# A helical minibinder for a 3-hydroxyanthranilate 3,4-dioxygenase-like protein

The starting design is an 87-residue helical minibinder that lays helices 3 and 4 across its target's strands and neighboring loops, while helix 1 meets the N-terminal loop. The target is a 3-hydroxyanthranilate 3,4-dioxygenase-like protein from jawed vertebrates, possibly a single domain of it.

Target sequence: ELLKETPFPLNSTTVMEPFSFQGWLSDHRGEIKQKKSLSMFGDNFETEVIAYGPGTTEKSKKNSDIWIWQLEGTSTVTMDGKTLTLSAGDSLLVRAQSMYCWKRAEECVALCIAQDPKRKQPYT

Starting design: SNETPAERERRVRRIVDELAYLVVQGRLAEAKRVARREVAEMDKASLQAMVMLLLDRTPQYKKTGFGNDFARLIRIVPYAIDDVQRQ

Predicted starting complex, target first:
């Protein structure tokens, strides 16, 4: 009860501009579609959040685990010859060093949450 | 089972606040256990609400100096989801 207070209130009334992820997505939807992806944050953090639009990520392998979260539309992930279809609300954890291909349909919006995206060695 | 959207939001907010508290206190093992327990009882809509809340709060964490704590928090949720799905 009292021990659940944090040093920073997550719903603080501090005078700052409100942030809405849905608003950010709406404002950047064109850019995400045009550039295939757009990072929301990740500079100097241990974690990066990247929004992805339509397109294909060809044969890829990351040194860290990534989490794919399908927000809108559909996509498919192919790993080890198996194809998995992601619909809105679905998610998938792709382990470090897994070879995958990710095809995103025309109306796709998905998030990729990556651990330590600049990591040069695999997670252990 | 007849949880209204407002009740869902309050429950999800309470869970996120508890996880954030534990992470800030350095109680990472406990944060992971709580996350797995709570995620196991969440439907897809509640999981989406939780992740959306974390994303909404990203600028506040960055501006207040808790960026590393937030990075740990946002990772804990995906791993909890994966753990539950493997059961």
């Amino acid at each position: 009860e009292l021990l659940k207070e944090t040093p920073f209130p997550l719903n603080s009334t501090t005078v700052m501009e409100p942030f809405s992820f849905q608003g950010w997505l709406s404002d950047h939807r064109g850019e995400i579609k045009q550039k295939k992806s757009l990072s929301m944050f990740g500079d100097n953090f241990e974690t990066e959040v990247i929004a992805y639009g339509p397109g294909t990520t060809e044969k890829s392998k990351k040194n860290s685990d990534i989490w794919i979260w399908q927000l809108e539309g559909t996509s498919t992930v192919t790993m080890d010859g198996k194809t998995l279809t992601l619909s809105a609300g679905d998610s998938l954890l792709v382990r470090a060093q897994s070879m995958y291909c990710w095809k995103r349909a025309e109306e796709c919006v998905a998030l990729c949450i990556a651990q330590d995206p600049k990591r040069k060695q695999p997670y252990t | 089972s007849n949880e209204t959207p407002a009740e869902r939001e309050r429950r999800v907010r309470r869970i996120v606040d508890e996880l954030a508290y534990l992470v800030v206190q350095g109680r990472l093992a406990e944060a992971k256990r709580v996350a797995r327990r709570e995620v196991a009882e969440m439907d897809k809509a509640s999981l989406q609400a939780m992740v959306m809340l974390l994303l909404d709060r990203t600028p506040q964490y960055k501006k207040t100096g808790f960026g590393n704590d937030f990075a740990r928090l946002i990772r804990i949720v995906p791993y909890a989801i994966d753990d539950v799905q493997r059961q």

Structures are computed, and every statement about binding rests on a prediction for the interface, not on a measurement. Each candidate is made from and compared with the parent, the best design so far. Substitutions always refer to the binder.

## Aromatic contacts with the target's loops

What does Y61W/F70V do? Binder Y61 lies against target F8, and binder F70 against target F41.

Result: Predicted binding is about the same. W61 keeps the contact with target F8, while V70 has no lasting partner. One aromatic ring apparently stands in for another at 61, and the ring at 70 seems dispensable in this combination.

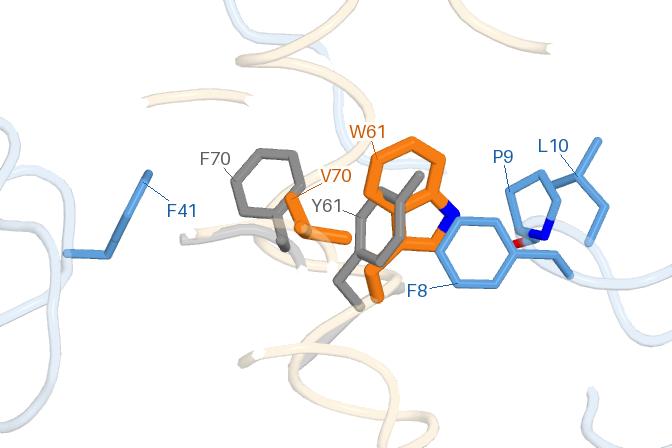
Y61W/F70V near target F8, P9 and F41, with old side chains gray, new ones orange and target residues blue. Each close-up shows one of several predicted models, with close polar atoms joined by dashes; the description keeps to bonds found in a majority of the models.

How does Y21K fare, replacing a helix 1 tyrosine that rests on target L3?

Result: It is predicted to be harmless. The lysine finds no regular partner, which suggests that this peripheral contact contributes little.

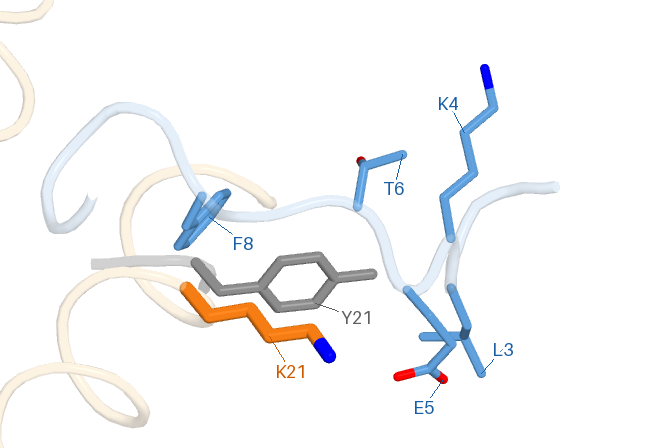
Y21K with target L3, K4, E5, T6 and F8.

## Along the target's strands

What happens with L55S/P78I? Binder L55 nestles among target F21, M40, V49 and L111, and binder P78 sits on target W67.

Result: The candidate ranks far lower. It cannot be placed reliably on the target, so there are no new contacts to read. A small polar serine would suit that hydrophobic pocket poorly, but this pair cannot separate the two substitutions.

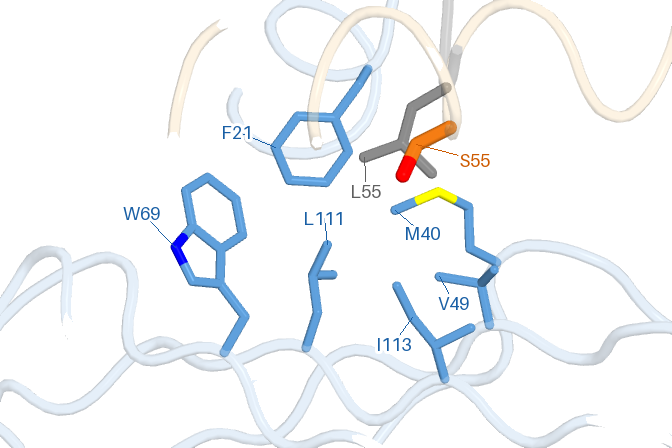
L55S among target F21, M40, V49, W69, L111 and I113.

Does R86Y matter, given that binder R86 lies close to the like charge of target R95?

Result: The ranking hardly moves. The tyrosine removes that charge pairing and leans on target L92, but at the binder's very end neither effect seems to count for much.

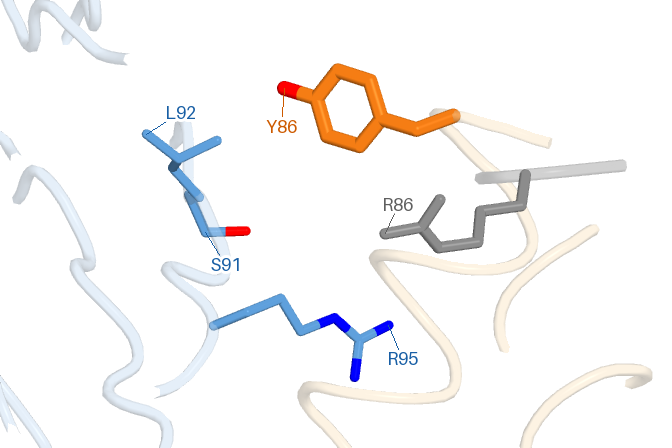
R86Y beside target S91, L92 and R95.

What about N68S, where the binder's asparagine only grazes target N44?

Result: Predicted binding stays level. The serine hydrogen-bonds to target E46, while binder R75 loses its salt bridge to that residue, so the changes may cancel.

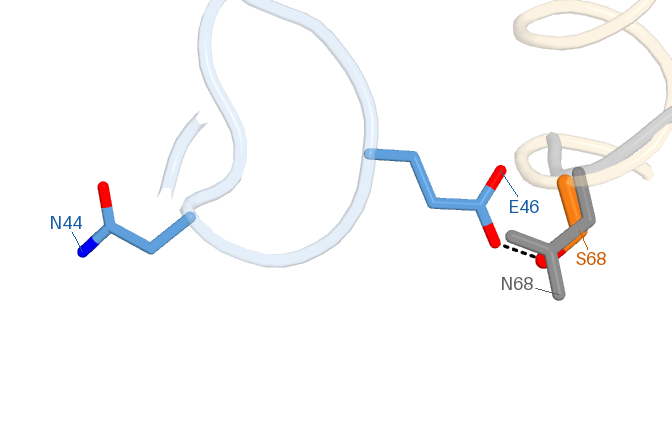
N68S with target N44 and E46.

## Helix 3 and the hydrophobic pocket

What comes of P59Q, replacing a helix 3 proline that touches target F19?

Result: This candidate is predicted to bind more tightly and becomes the parent. Q59 keeps F19, reaches target F41 and hydrogen-bonds to the backbone of target M40. Binder Q60 also gains a backbone-to-backbone hydrogen bond with target E17. Longer reach and release from proline's rigid backbone may both help this stretch settle.

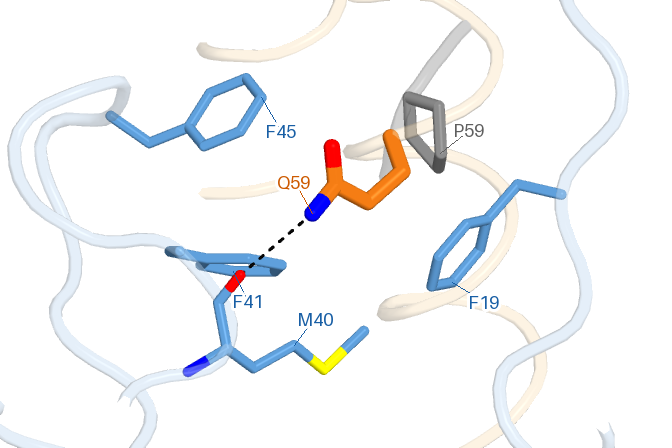
P59Q with target F19, M40, F41 and F45.

How does Q48T compare? In the parent, binder Q48 only brushes target W69, L71 and G89.

Result: It ranks about level. Threonine touches the same residues just as lightly, so little seems to depend on the glutamine.

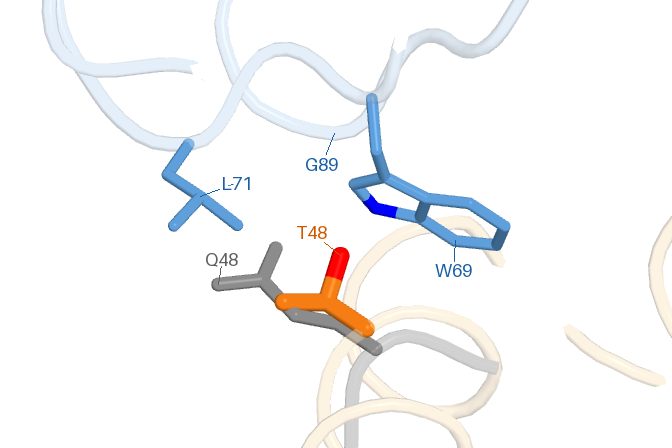
Q48T near target W69, L71 and G89.

What does L55A do by itself? The binder's leucine now contacts target F21, M40, F41 and V49.

Result: Predicted binding is much weaker. Alanine only skims target F19 and M40, and binder Q60 loses its hydrogen bonds to the target's backbone. The pocket probably needs a sizeable hydrophobic side chain, which would also fit the L55S/P78I outcome.

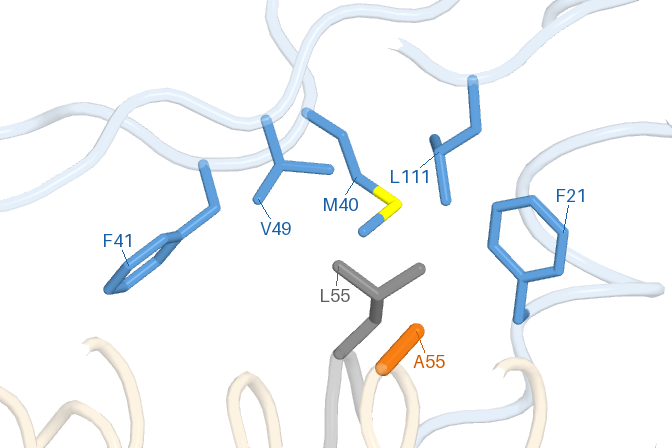
L55A among target F21, M40, F41, V49 and L111.

And R57P, at a binder arginine that has only a glancing contact with target M16?

Result: It is predicted to be very harmful. The proline touches target F19, but the binder shifts. Its L55 loses target M40 and F41, and its D56 loses a hydrogen bond to the backbone of target F21. Proline lacks a backbone NH and probably distorts the helix here.

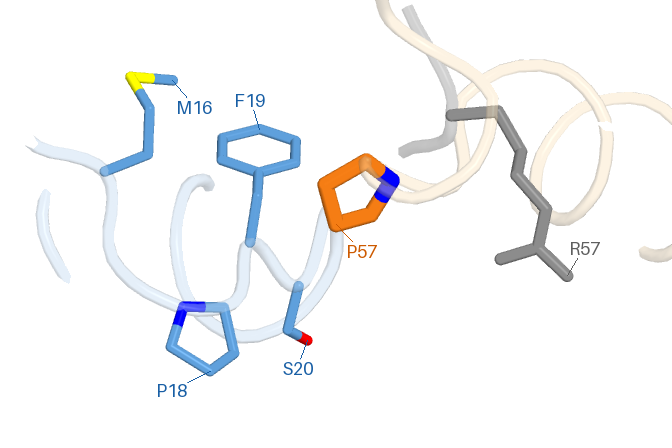
R57P near target M16, P18, F19 and S20.

What follows from Q59M? The binder's glutamine touches target F19 and F41 and hydrogen-bonds to the backbone of M40.

Result: The two rank about equally, and Q59 stays. Methionine lies against all three residues without the hydrogen bond. The earlier gain therefore seems to come from reach or from removing proline, more than from that bond.

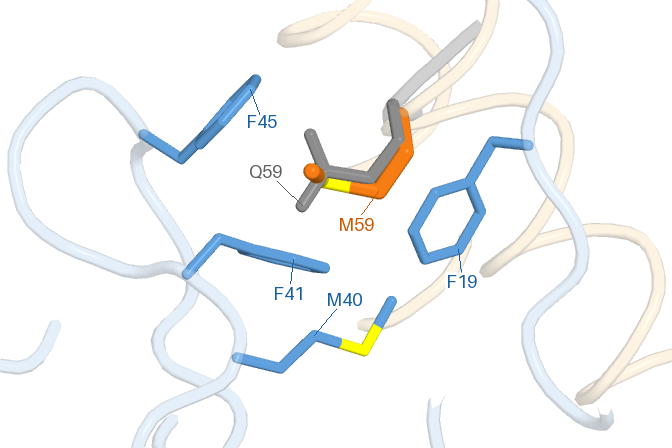
Q59M with target F19, M40, F41 and F45.

## Position 61 and helix 4

How does Y61A/F70K fare? Binder Y61 now hydrogen-bonds to the backbone of target F8 and contacts P9, T14 and M16, while binder F70 rests on F8.

Result: The candidate is predicted to bind far more weakly. Neither new residue keeps a lasting contact, and binder A20 loses target F8. Since F70V was tolerated alongside W61, losing the ring at 61 is a plausible cause, though the lysine may share the blame.

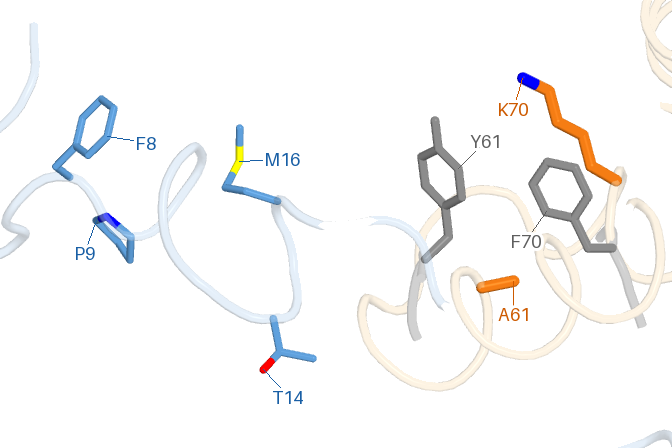
Y61A/F70K near target F8, P9, T14 and M16.

What about Y61M/Y79E? It replaces the same tyrosine together with binder Y79, which hydrogen-bonds to target D65 and lies against L93 and Q115.

Result: The ranking falls sharply, and no dependable binding arrangement emerges. Glutamate could be repelled by target D65, and methionine lacks a flat ring, but neither effect is isolated.

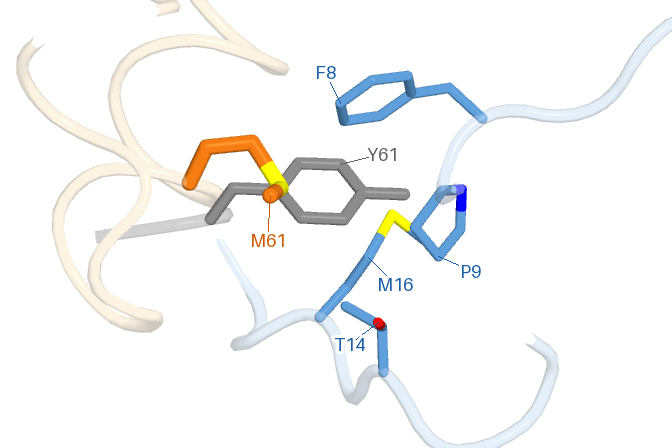
Y61M, laid onto the parent's pose, with target F8, P9, T14 and M16.

What does Y61H/P78L bring? Binder Y61 lies along target F8, P9, T14 and M16, and binder P78 touches target W67.

Result: Predicted binding is much stronger, and this becomes the parent. H61 rests on target P9 and M16, while L78 spans target W67 and I113. Binder K63 gains a salt bridge with target E17, and binder R75 hydrogen-bonds to target T47 and the backbone of E46, although binder Q59 loses M40 and F41. A compact ring at 61 and a proline-free helix 4 may each contribute.

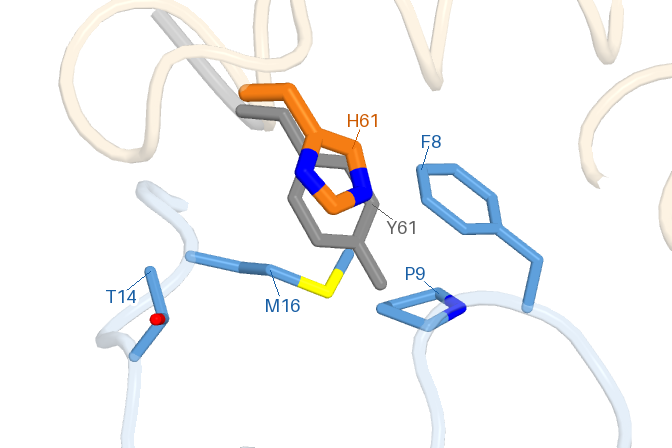
Y61H with target F8, P9, T14 and M16.

What happens when L78A shortens the binder leucine touching target W67 and I113?

Result: Predicted binding barely changes, and L78 stays. A78 still touches W67 and hydrogen-bonds to it through its own backbone, while binder I74 picks up target I113. Leucine's bulk thus seems unnecessary, leaving H61, the removal of proline, or both as likely sources of the previous gain.

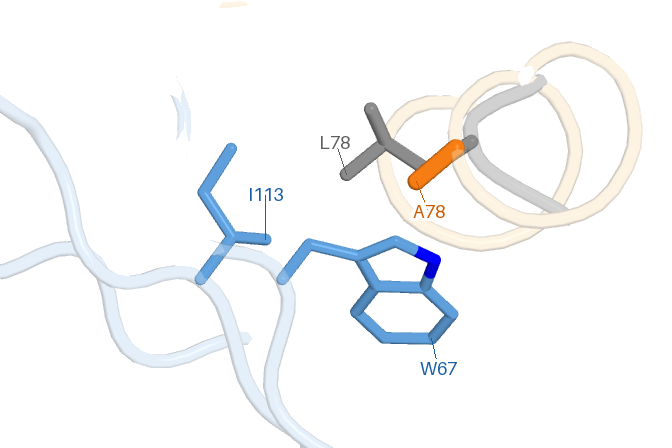
L78A with target W67 and I113.

## The rim of the interface

Does L28M/K44A make a difference? Binder L28 has no regular target partner, while binder K44 touches target G89 and forms a salt bridge with D90.

Result: The pair is predicted to be harmless. Neither new residue holds a contact, so the salt bridge looks expendable, as those near solvent often are.

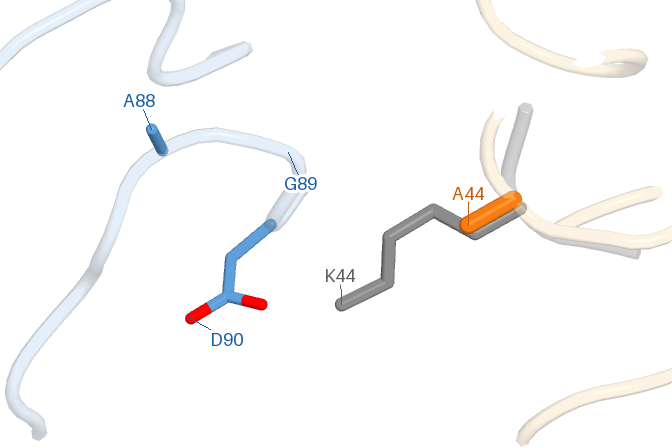
K44A near target A88, G89 and D90.

How does F66G/D82Y compare? Binder F66 lies on target F8, and binder D82 on target L93.

Result: It ranks much lower. Y82 touches target W67 as well as L93, but G66 only grazes target P9, and binder Q48 and M52 lose target W69. Glycine removes a ring and may loosen helix 4, though the bulky tyrosine could also disturb the fit.

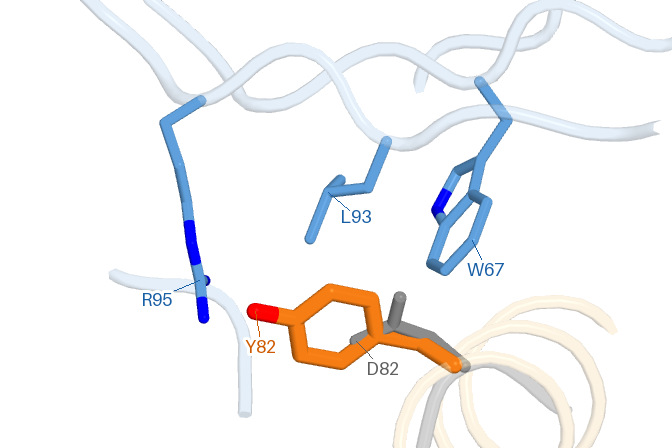
D82Y with target W67, L93 and R95.

What does A20F do where the binder's alanine meets target F8?

Result: The candidate is predicted to bind more weakly. F20 still touches F8, but the binder moves, and its V24, M52 and L55 lose target F8, W69 and V49 respectively. The ring probably needs more room than this spot offers.

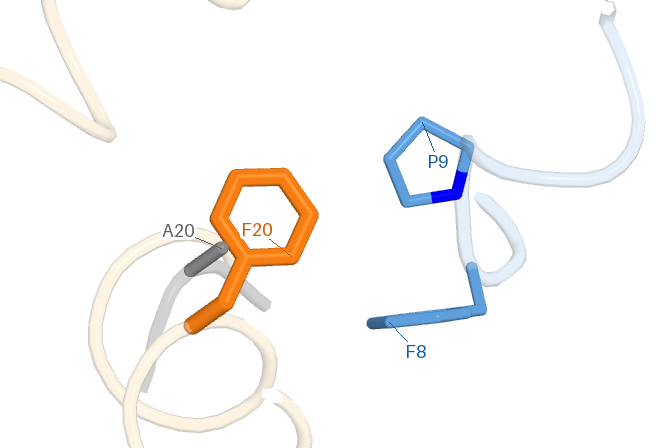
A20F beside target F8 and P9.

What is the effect of K44E/R72P? Binder K44 pairs with target D90, while binder R72 forms a salt bridge with target E46 and touches Y123.

Result: Predicted binding is far weaker. E44 puts a negative charge near target D90, P72 has no lasting partner, and the binder shifts. Alanine was tolerated at 44, so the likelier causes are charge repulsion, the loss of R72's contacts or a proline within helix 4.

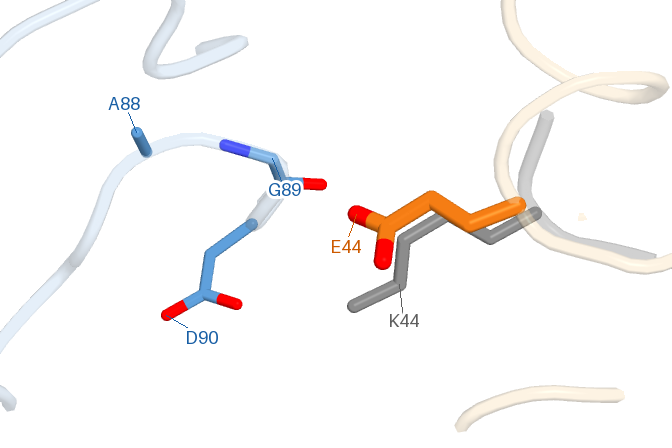
K44E near target A88, G89 and D90.

## What this target wants from a binder

The best design carries P59Q/Y61H/P78L. It ranks far higher than the start, and its interface is predicted with confidence.

Final design: SNETPAERERRVRRIVDELAYLVVQGRLAEAKRVARREVAEMDKASLQAMVMLLLDRTQQHKKTGFGNDFARLIRIVLYAIDDVQRQ

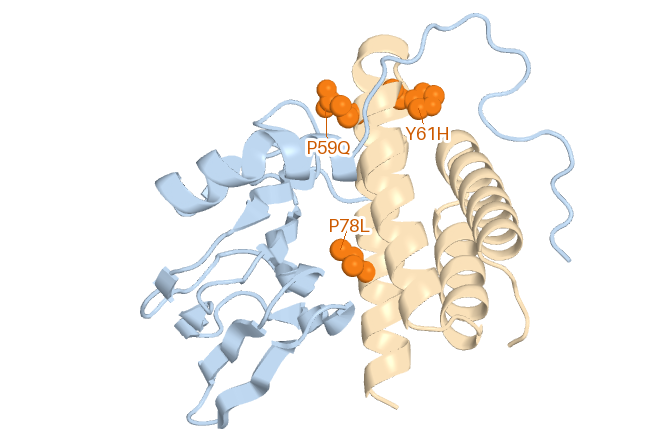
The whole final complex, with the target pale blue, the binder pale orange and side chains that differ from the start as orange spheres.

The predictions favor a sizeable hydrophobic side chain at binder position 55, where leucine sits among target F21, M40, F41 and V49. At 59 they favor a long, flexible residue near target F19, with glutamine and methionine about equal. At 61 they lean toward an aromatic ring, histidine in the best design, although this position never changed alone. Leucine and alanine both suit position 78 against target W67, and alanine is preferred to phenylalanine at 20.

The best design also keeps F66 on target F8, R72 by target E46 and Y79 by target D65. Each was replaced only within a pair that ranked far lower, so retaining them is prudent, but their individual value is uncertain. Binder positions 21, 28, 48, 68 and 86 tolerate the substitutions tried, as does 44 with alanine.

The predictions argue against shrinking L55, crowding position 20 and placing proline at 57. Less certainly, they discourage proline or glycine in helix 4 and acidic side chains facing target D65 or D90.